# Substitutions in a two-helix minibinder against TsaE

A glutamate beside a row of histidines marks the binding site on TsaE, a bacterial protein of tRNA threonylcarbamoyladenosine biosynthesis. All structures and binding outcomes described here come from computation, and none is measured.

Target sequence: MTIVVKNLENEQATVAMGQLIAQHISPPLTVFLTGDLGAGKTTLSRGIIQSLGHKGAVKSPTYTLVEPYELNGFDVYHFDLYRLADPEELEFMGIRDYFNPTSICLVEWPEHGQGLLPQADLHLHLHYKDDQREIEVNALSAAGQTILTKLK

Starting binder, 66 residues: MTEEERLTERHAVAFREAMRLRYLIVRAERRGLGPGDAEYRRLEDRLAEVERRLDRLRDRLRRVQQ

Computed backbone of the complex, before any changes:
């Protein structure tokens, strides 16, 4: 496993980090996002999704569990599992179909879906550091490692 | 082995343990456990120890990667 640690001075830096990540990713890809409430997971997801071509607002799908984005030749699925009461709900929604050769999946709060999610390629962990934020980018697969080298 | 490689390896071990503990805490919560339960507090205490180790490793990694 390989890791890069970067300081994020403000919200704009979090968006820019998402833009940088988006420049180097393509399907299939699974990205886990973890971190405390308010640490910037959705801001980072917005930077990624908008940089991949989405022209509108991006909000975390806390109540719907998943929000699809149909982009040029591939799909992005943005999950928020914070309110997931039972992992078996993922079975009912057909979660495995979202992780396919033409999709990029961004999963917030993946620990709530443990056991039914595939292995991530990248794990993005955001946390508070003094008055700012810090991101650690963990590569968990060969595809993830290739992406990570572009972020250094 | 470089310092970055050593730190990355140690971070990987600690990170995996933190994720395992977070999962166990979620499972305990689904069983109805909370801060009033010794099992739950033990998991939280272990996670706190691992998180402090990760904080130190992240600080060192950030410096080495500059």
């Amino acid at each position: 496993m390989t890791i890069v640690v970067k300081n994020l001075e403000n919200e704009q830096a979090t968006v820019a980090m998402g833009q940088l990540i988006a420049q180097h990713i393509s399907p299939p890809l699974t990205v886990f996002l973890t971190g405390d409430l308010g640490a910037g997971k959705t801001t980072l997801s917005r930077g990624i999704i908008q940089s991949l071509g989405h022209k509108g607002a991006v909000k975390s799908p806390t109540y719907t569990l998943v929000e699809p984005y149909e982009l040029n030749g591939f799909d992005v699925y943005h999950f928020d599992l914070y309110r997931l009461a039972d992992p078996e709900e993922l079975e009912f929604m057909g979660i495995r179909d979202y992780f396919n050769p033409t999709s990029i999946c961004l999963v917030e709060w993946p620990e709530h879906g443990q056991g039914l999610l595939p292995q991530a390629d990248l794990h993005l962990h955001l946390h508070y550091k003094d008055d700012q934020r810090e991101i650690e980018v963990n590569a968990l697969s060969a595809a993830g490692q290739t992406i990570l080298t572009k972020l250094k | 082995m470089t310092e970055e490689e050593r730190l990355t390896e140690r971070h990987a071990v600690a990170f995996r343990e933190a994720m395992r503990l977070r999962y166990l805490i979620v499972r305990a919560e689904r069983r109805g456990l909370g801060p009033g339960d010794a099992e739950y507090r033990r998991l939280e205490d272990r996670l706190a120890e691992v998180e402090r180790r990760l904080d130190r490793l992240r600080d060192r990694l950030r410096r080495v990667q500059q």

That glutamate, target Glu136, lies on a sheet with target His123, His125 and His127. The binder's first helix crosses this sheet and reaches target His112 and Gln114. Its second helix meets target Ile3 and Val5 and the charged target residues Lys129 and Glu134.

Each mutant is made from the best design so far, the incumbent, and compared with it. Residues belong to the binder unless identified as the target's.

## Tyr15 and Glu23

The first mutant has tyrosine in place of Phe15, which rests on target His123, His125 and Glu136, and glutamate in place of Tyr23, which touches target Gln114. It shows essentially unchanged predicted binding, and the starting design stays. Tyr15 hydrogen-bonds to target His123 but leaves the other two partners for target Met1 and Asn138, while Glu23 still touches target Gln114. Gains and losses may cancel.

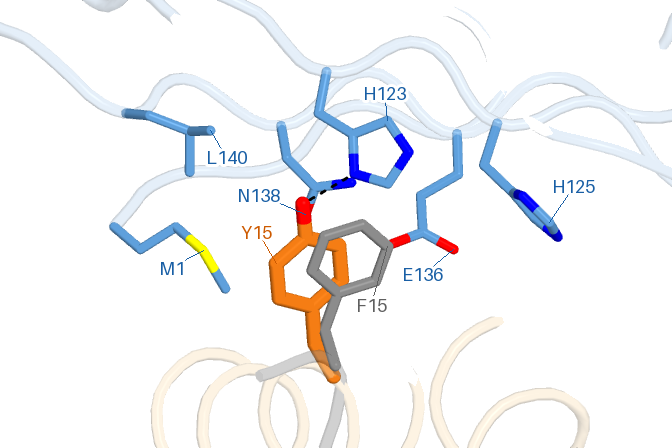
Tyrosine (orange) in place of Phe15 (gray), with target residues including His123, His125 and Glu136 in blue. Here and below, any dashes link polar atoms that lie close in one sampled model; only those that persist from model to model count as bonds in the text.

## Tyr15 and Ile61

Tyrosine in place of Phe15, over the target histidines, now accompanies isoleucine in place of Leu61, which contacts target Ile3. Against the incumbent, this pair likely wins on binding, and both are kept. Tyr15 again hydrogen-bonds to target His123, Ile61 covers target Ile3 and Val5, and Asp55 gains a salt bridge to target Lys129. Isoleucine may fit the hydrophobic strand better, although neither substitution is tested alone.

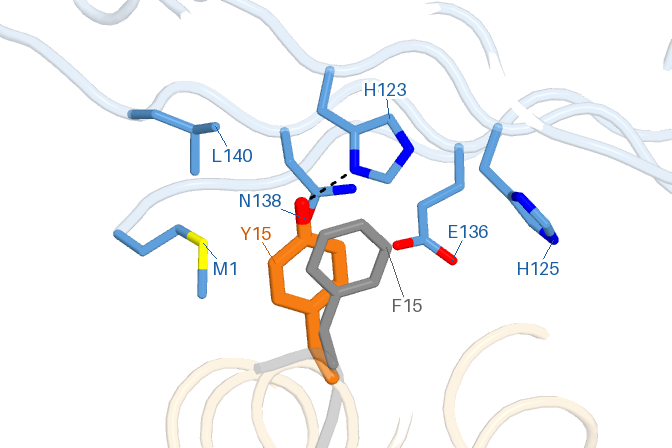
Tyrosine in place of Phe15, near target His123 and Asn138.

## Gln15, Ile30 and Lys58

This mutant puts glutamine in place of Tyr15, the partner of target His123, and isoleucine in place of Arg30, which hydrogen-bonds to the backbone of target Leu84 and His112. It also has lysine in place of Arg58, which engages target Val5, His127, Glu134 and Glu136. Predicted binding gets far worse, and the incumbent stands. No reliable bound arrangement emerges. Losing two arginines, each able to donate several hydrogen bonds, is a plausible cause.

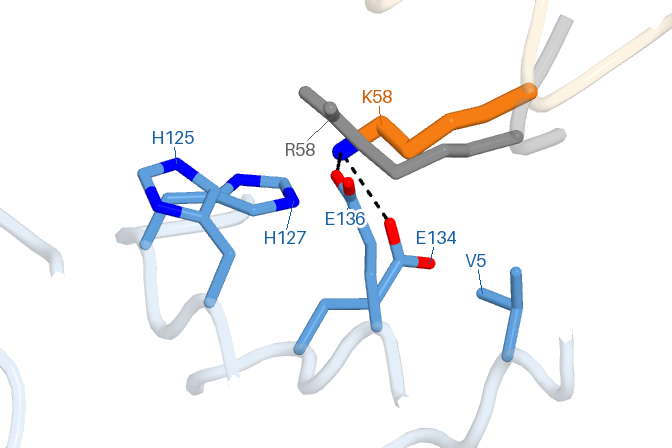
Lysine in place of Arg58, with target His127, Glu134 and Glu136.

## Glu10, Glu23 and Arg49

Glutamate in place of Tyr23, beside target Gln114, returns with glutamate in place of Arg10 and arginine in place of Glu49, neither of which consistently touches the target. The model suggests that affinity is higher than before, and all three carry forward. Glu23 keeps the contact with target Gln114 and the others remain unengaged, so the contacts do not explain the gain.

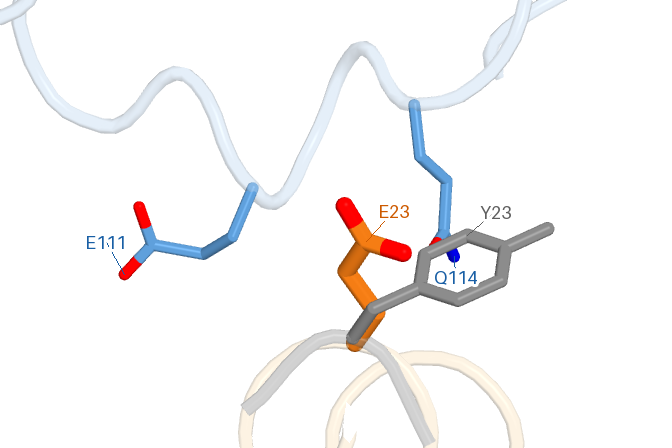
Glutamate in place of Tyr23, beside target Glu111 and Gln114.

## Leu12 and Met65

Leucine goes in place of Ala12, which grazes target Met1, and methionine in place of Gln65, which hydrogen-bonds to the backbone of target Ile3 and Val5. In predicted binding, this is a large step backward, and both are dropped. The binder's placement becomes uncertain. Methionine cannot reproduce the amide's hydrogen bonds, and leucine may crowd the target's N-terminus.

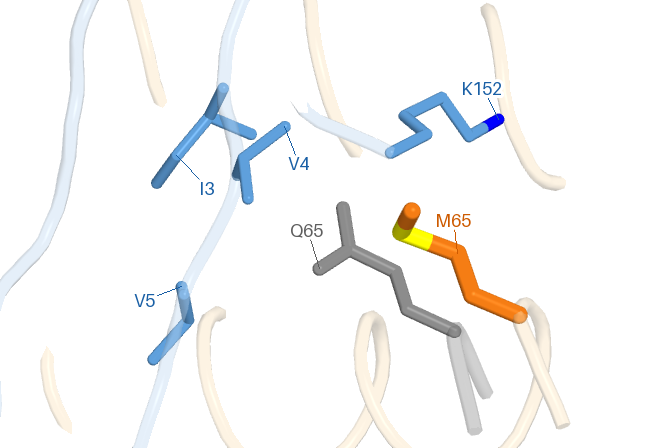
Methionine in place of Gln65, along target Ile3, Val4 and Val5.

## Ala24, Ser37 and Arg45

Three residues without lasting target contacts change: alanine in place of Leu24 in the first helix, serine in place of Asp37 in the loop, and arginine in place of Asp45 in the second helix. The set is predicted to benefit binding and joins the incumbent. The new residues also stay off the target, but Glu23 now meets target Glu111 and Arg27 hydrogen-bonds to target Gln114. The effect may be indirect, through how the first helix sits.

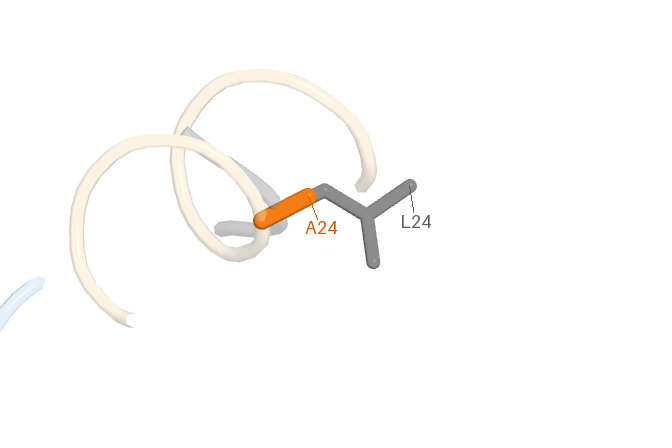
Alanine in place of Leu24, with no target residue near enough to draw.

## Lys23, Asn27 and Arg61

Here lysine stands in place of Glu23, which touches target Glu111 and Gln114, and asparagine in place of Arg27, another partner of that glutamine. Arginine in place of Ile61 alters the contact with target Ile3 and Val5. The mutant shows far poorer predicted binding and is set aside. It has no dependable modelled complex, but forcing a charge against the hydrophobic strand could be costly.

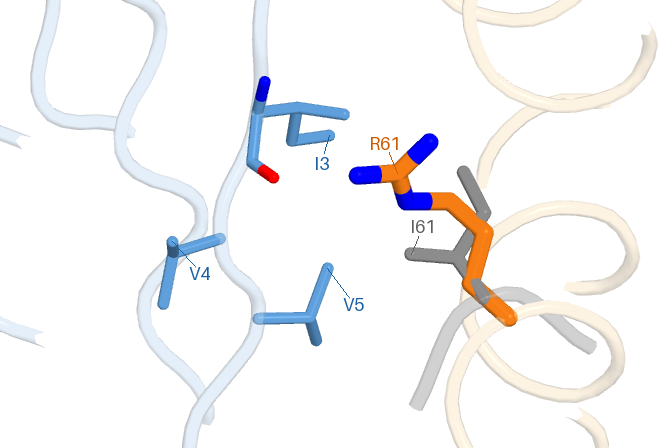
Arginine in place of Ile61, overlaid on the incumbent's pose by target Ile3 and Val5.

## Tyr11, Asn15 and His27

Tyrosine goes in place of His11, which touches target Ile3 and hydrogen-bonds to target Glu136. Asparagine in place of Tyr15 and histidine in place of Arg27 change the partners of target His123 and Gln114, respectively. This mutant likely loses on binding to the incumbent, which stays. Asn15 preserves a hydrogen bond but not the ring's packing, Tyr11 holds only target Ile3, and His27 scarcely reaches its partner. Met19 shifts from target His123 to target Thr34, Pro110 and Glu111. The missing bond to target Glu136 may contribute to the loss.

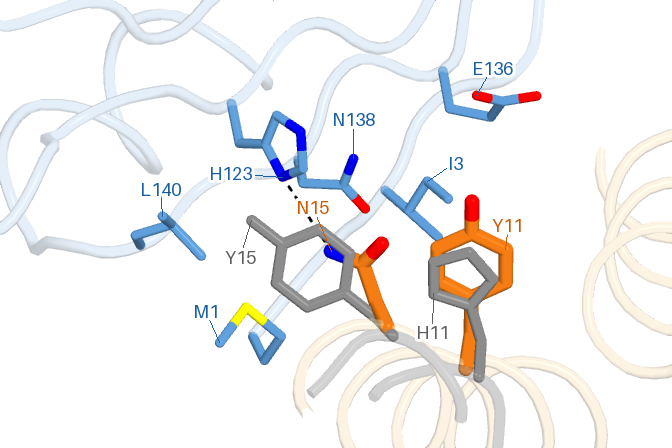
Asparagine in place of Tyr15 and tyrosine in place of His11, with target Ile3, His123 and Glu136.

## Thr59 and Ile65

This mutant has threonine in place of Asp59, which forms a salt bridge with target Lys129, and isoleucine in place of Gln65, which holds the backbone of target Ile3 and Val5. Modelled binding gets much worse, so neither is kept. The complex is too uncertain to read, though giving up both the charge pair and the backbone bonds probably matters.

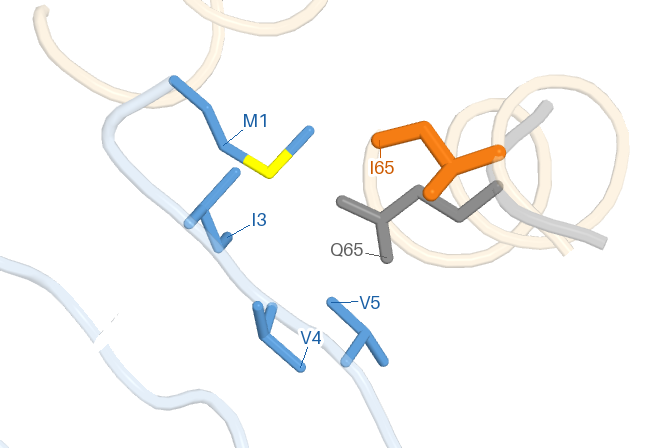
Isoleucine in place of Gln65, near target Ile3 and Val5.

## Ile4, Leu55 and Asn59

Isoleucine in place of Glu4 and leucine in place of Asp55 alter faint contacts, the former with target Lys152 and the latter with target His127 and Lys129. Asparagine in place of Asp59 changes the salt-bridge partner of target Lys129. The model suggests far lower affinity, leaving the incumbent unchanged. No binding mode is well supported. All three remove negative charge near target lysines, which may weaken the attraction.

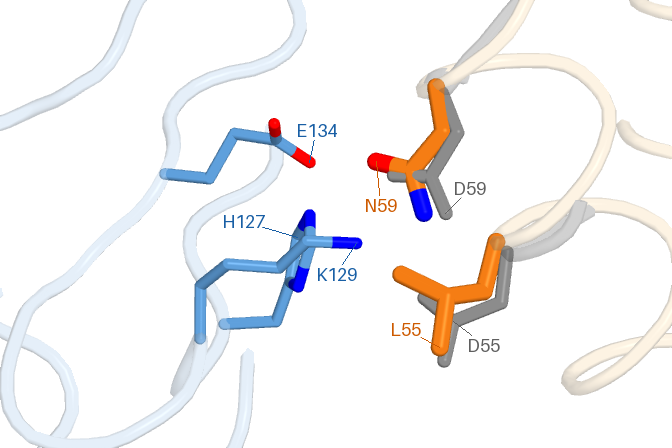
Asparagine in place of Asp59 and leucine in place of Asp55, overlaid on the incumbent's pose by target His127, Lys129 and Glu134.

## Tyr12 and Leu61

Tyrosine in place of Ala12, which sits against target Met1, comes with leucine in place of Ile61, which spans target Ile3 and Val5. In computed binding, the pair is a step backward and is not retained. Tyr12 only brushes target Leu140, and Leu61 loses target Val5. This fits a preference for isoleucine, although the bulky tyrosine may share responsibility.

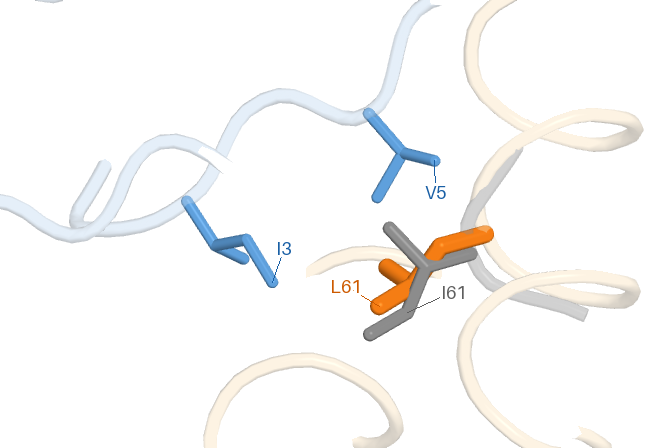
Leucine in place of Ile61, against target Ile3 and Val5.

## Gln15 and His30

Glutamine goes in place of Tyr15, which contacts target Met1, His123 and Asn138, and histidine in place of Arg30, which bonds to the backbone of target Leu84, Ala85 and His112. The pair is predicted to benefit binding, and the mutant becomes the incumbent. Gln15 lies against target His123 and hydrogen-bonds to target Glu136. His30 bonds to target Gln114, which Glu23 and Arg27 release, and Met19 gains target Thr34 and Glu111. These smaller polar residues may seat the helix better. Gln15 alone therefore seems unlikely to explain the earlier loss with Ile30 and Lys58.

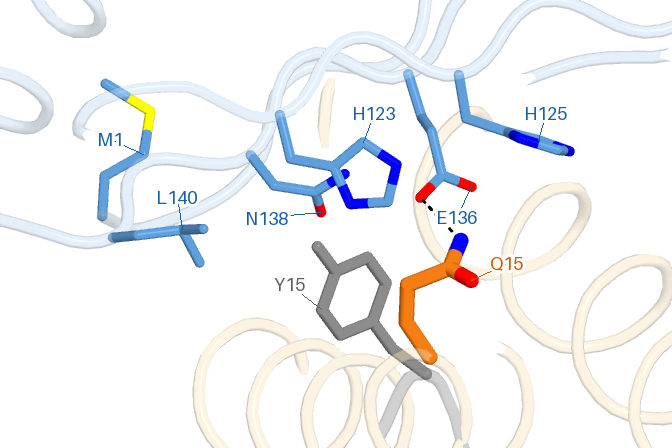
Glutamine in place of Tyr15, with target His123, His125 and Glu136.

## Lys23, His62 and Glu65

Lysine in place of Glu23, next to target Glu111, joins histidine in place of Arg62, which touches target Val5 and pairs with target Glu134. Glutamate in place of Gln65 changes the group bonded to the target backbone. The mutant shows much poorer predicted binding and is discarded. Its position on the target is unresolved. Glutamate lacks glutamine's hydrogen-bond donor, and a mostly neutral histidine would probably forfeit the salt bridge.

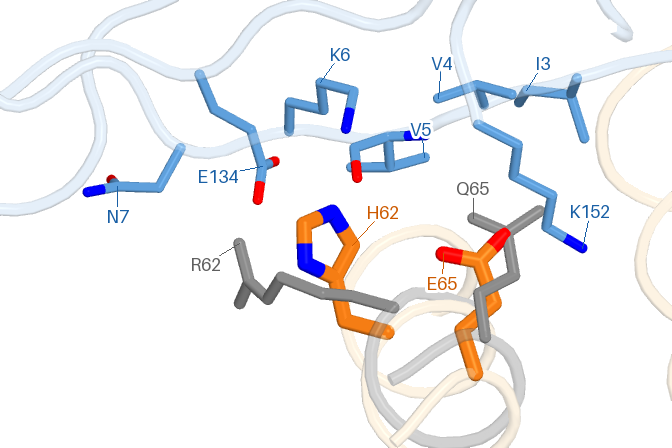
Glutamate in place of Gln65 and histidine in place of Arg62, overlaid on the incumbent's pose by target Ile3, Val5 and Glu134.

## Thr15, Leu59 and Tyr62

Threonine in place of Gln15, leucine in place of Asp59 and tyrosine in place of Arg62 change the polar partners of target Glu136, Lys129 and Glu134, respectively. This mutant likely loses on binding by a wide margin, and the incumbent remains. New contacts cannot be assigned with confidence. Removing two neighbouring salt bridges is a reasonable explanation, and threonine may be too short to reach target Glu136.

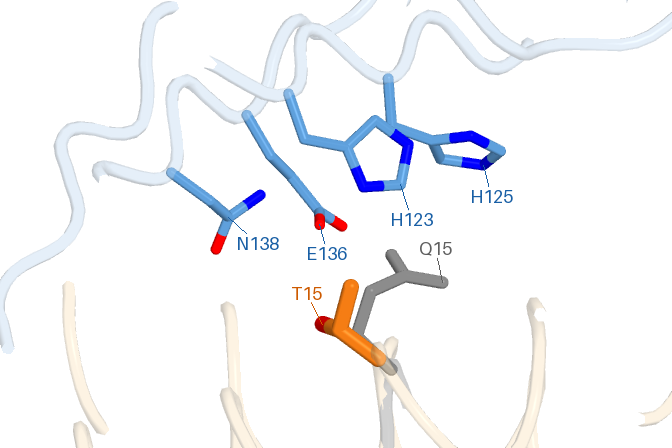
Threonine in place of Gln15, near target His123 and Glu136.

## Val19, Lys26 and Thr30

Valine goes in place of Met19, which nestles against target Thr34, Pro110 and Glu111. With it come lysine in place of Val26, on target Glu111 and His112, and threonine in place of His30, bonded to target Gln114. Predicted binding gets far worse, and none carries forward. Val19 and Thr30 make no lasting contact, Lys26 merely skims target Gln114, and Arg62 picks up target Lys6 and Asn7. This stretch of the first helix appears to lift away.

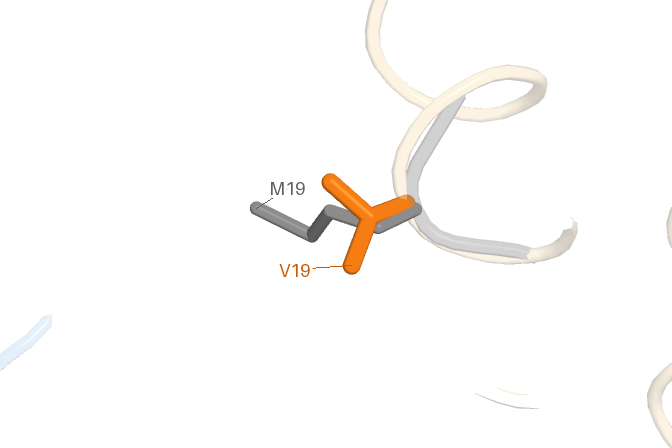
Valine in place of Met19, with the incumbent overlaid on the mutant's pose and no target residue within drawing range.

## Ile8 and Tyr15

This mutant has isoleucine in place of Thr8, which rests on target Ile3, and tyrosine in place of Gln15, which contacts target His123 and Glu136. The model puts affinity lower than before, so the incumbent holds. Ile8 makes only glancing contacts. Tyr15 bonds to target His123 instead of Glu136, and Met19 loses target Thr34 and Glu111. The ring may hinder that methionine packing, but its effect is not separated from that of Ile8.

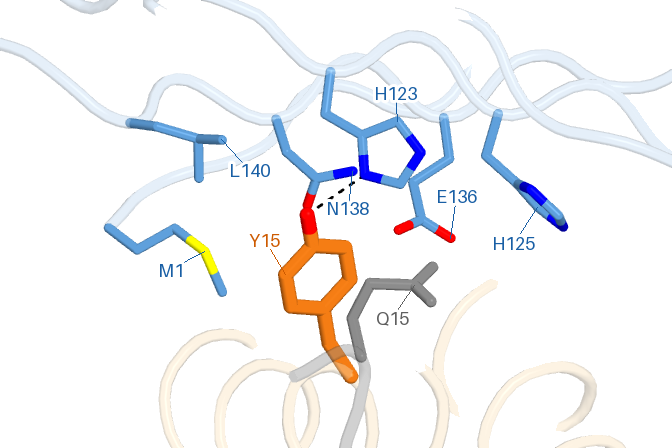
Tyrosine in place of Gln15, with target His123, Glu136 and Asn138.

## Asn26, Asp58 and Ala65

Asparagine in place of Val26 alters the contact with target Glu111 and His112. Aspartate goes in place of Arg58, which bridges target Glu134 and Glu136, and alanine in place of Gln65, the partner of the target backbone. In predicted binding, this is a major step backward, and the set is rejected. No trustworthy complex results. Aspartate would likely repel both bridged glutamates, and alanine has no side-chain hydrogen bonds to offer.

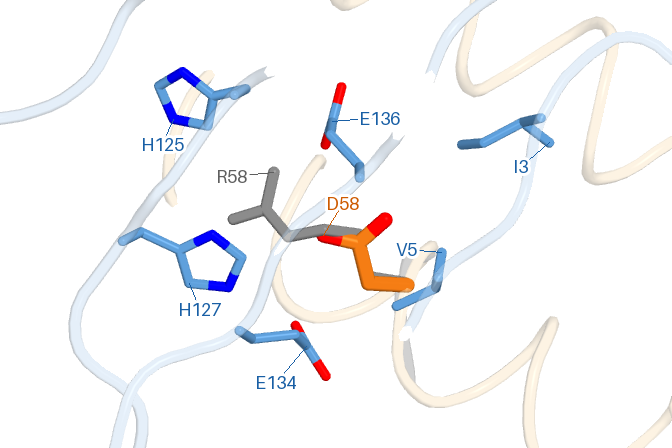
Aspartate in place of Arg58, overlaid on the incumbent's pose by target His127, Glu134 and Glu136.

## Ser19, Leu26 and Thr30

Serine in place of Met19, leucine in place of Val26 and threonine in place of His30 change the face that meets target Thr34, Pro110, Glu111, His112 and Gln114. The combination is predicted to be very harmful to binding and is not adopted. None of the new residues holds the target, and Gln15, Arg22 and Glu23 also lose contacts. As in the Val19 mutant, a shorter residue 19 accompanies Thr30, so either could underlie the disengagement, as could replacing Val26.

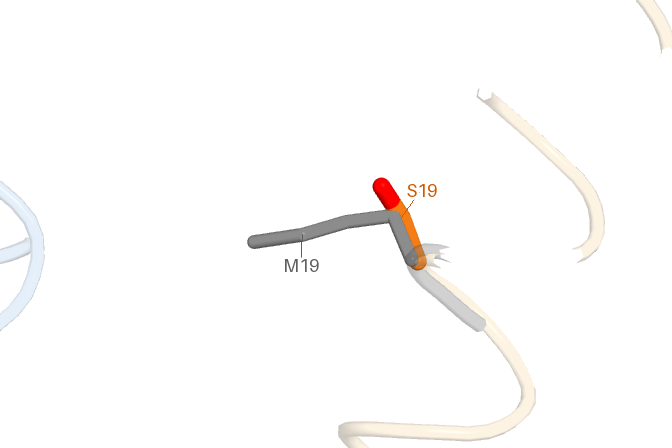
Serine in place of Met19, with the incumbent overlaid on the mutant's pose and no target residue close enough to show.

## The best design and what TsaE favors

The best design is the mutant that introduces Gln15 and His30, with far better predicted binding than the start. It also carries Glu10, Glu23, Ala24, Ser37, Arg45, Arg49 and Ile61, and its interface is modelled with confidence.

Final binder: MTEEERLTEEHAVAQREAMRLREAIVRAEHRGLGPGSAEYRRLERRLARVERRLDRLRDRIRRVQQ

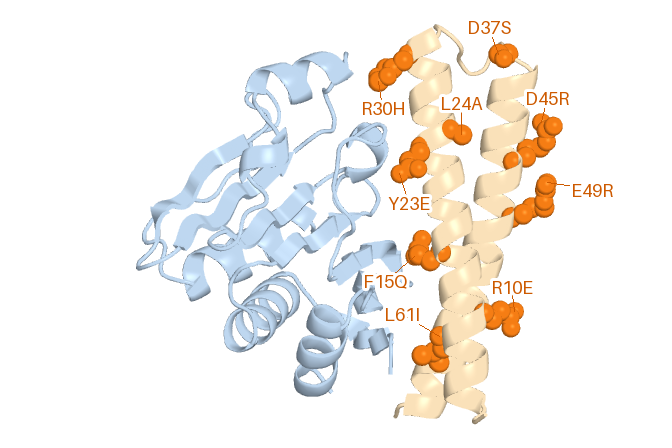
The final complex, with the target pale blue, the binder pale orange and side chains that differ from the start as orange spheres.

Because substitutions always come in groups, preferences at single positions are inferences. On the second helix, the predictions favor Arg58 and Arg62 facing the target's sheet glutamates, acidic Asp59 opposite target Lys129, and hydrophobic Ile61 across target Ile3 and Val5. Gln65 supplies an amide for that strand's backbone, and every mutant replacing it fares far worse.

On the first helix, they favor hydrogen-bonding His11 and Gln15 at target Glu136, a long, flexible Met19 and compact Val26 around target Glu111, and His30 at target Gln114. They argue against shortening Met19, adding bulk at Ala12, placing a charge at position 61 or stripping the second helix of its salt bridges.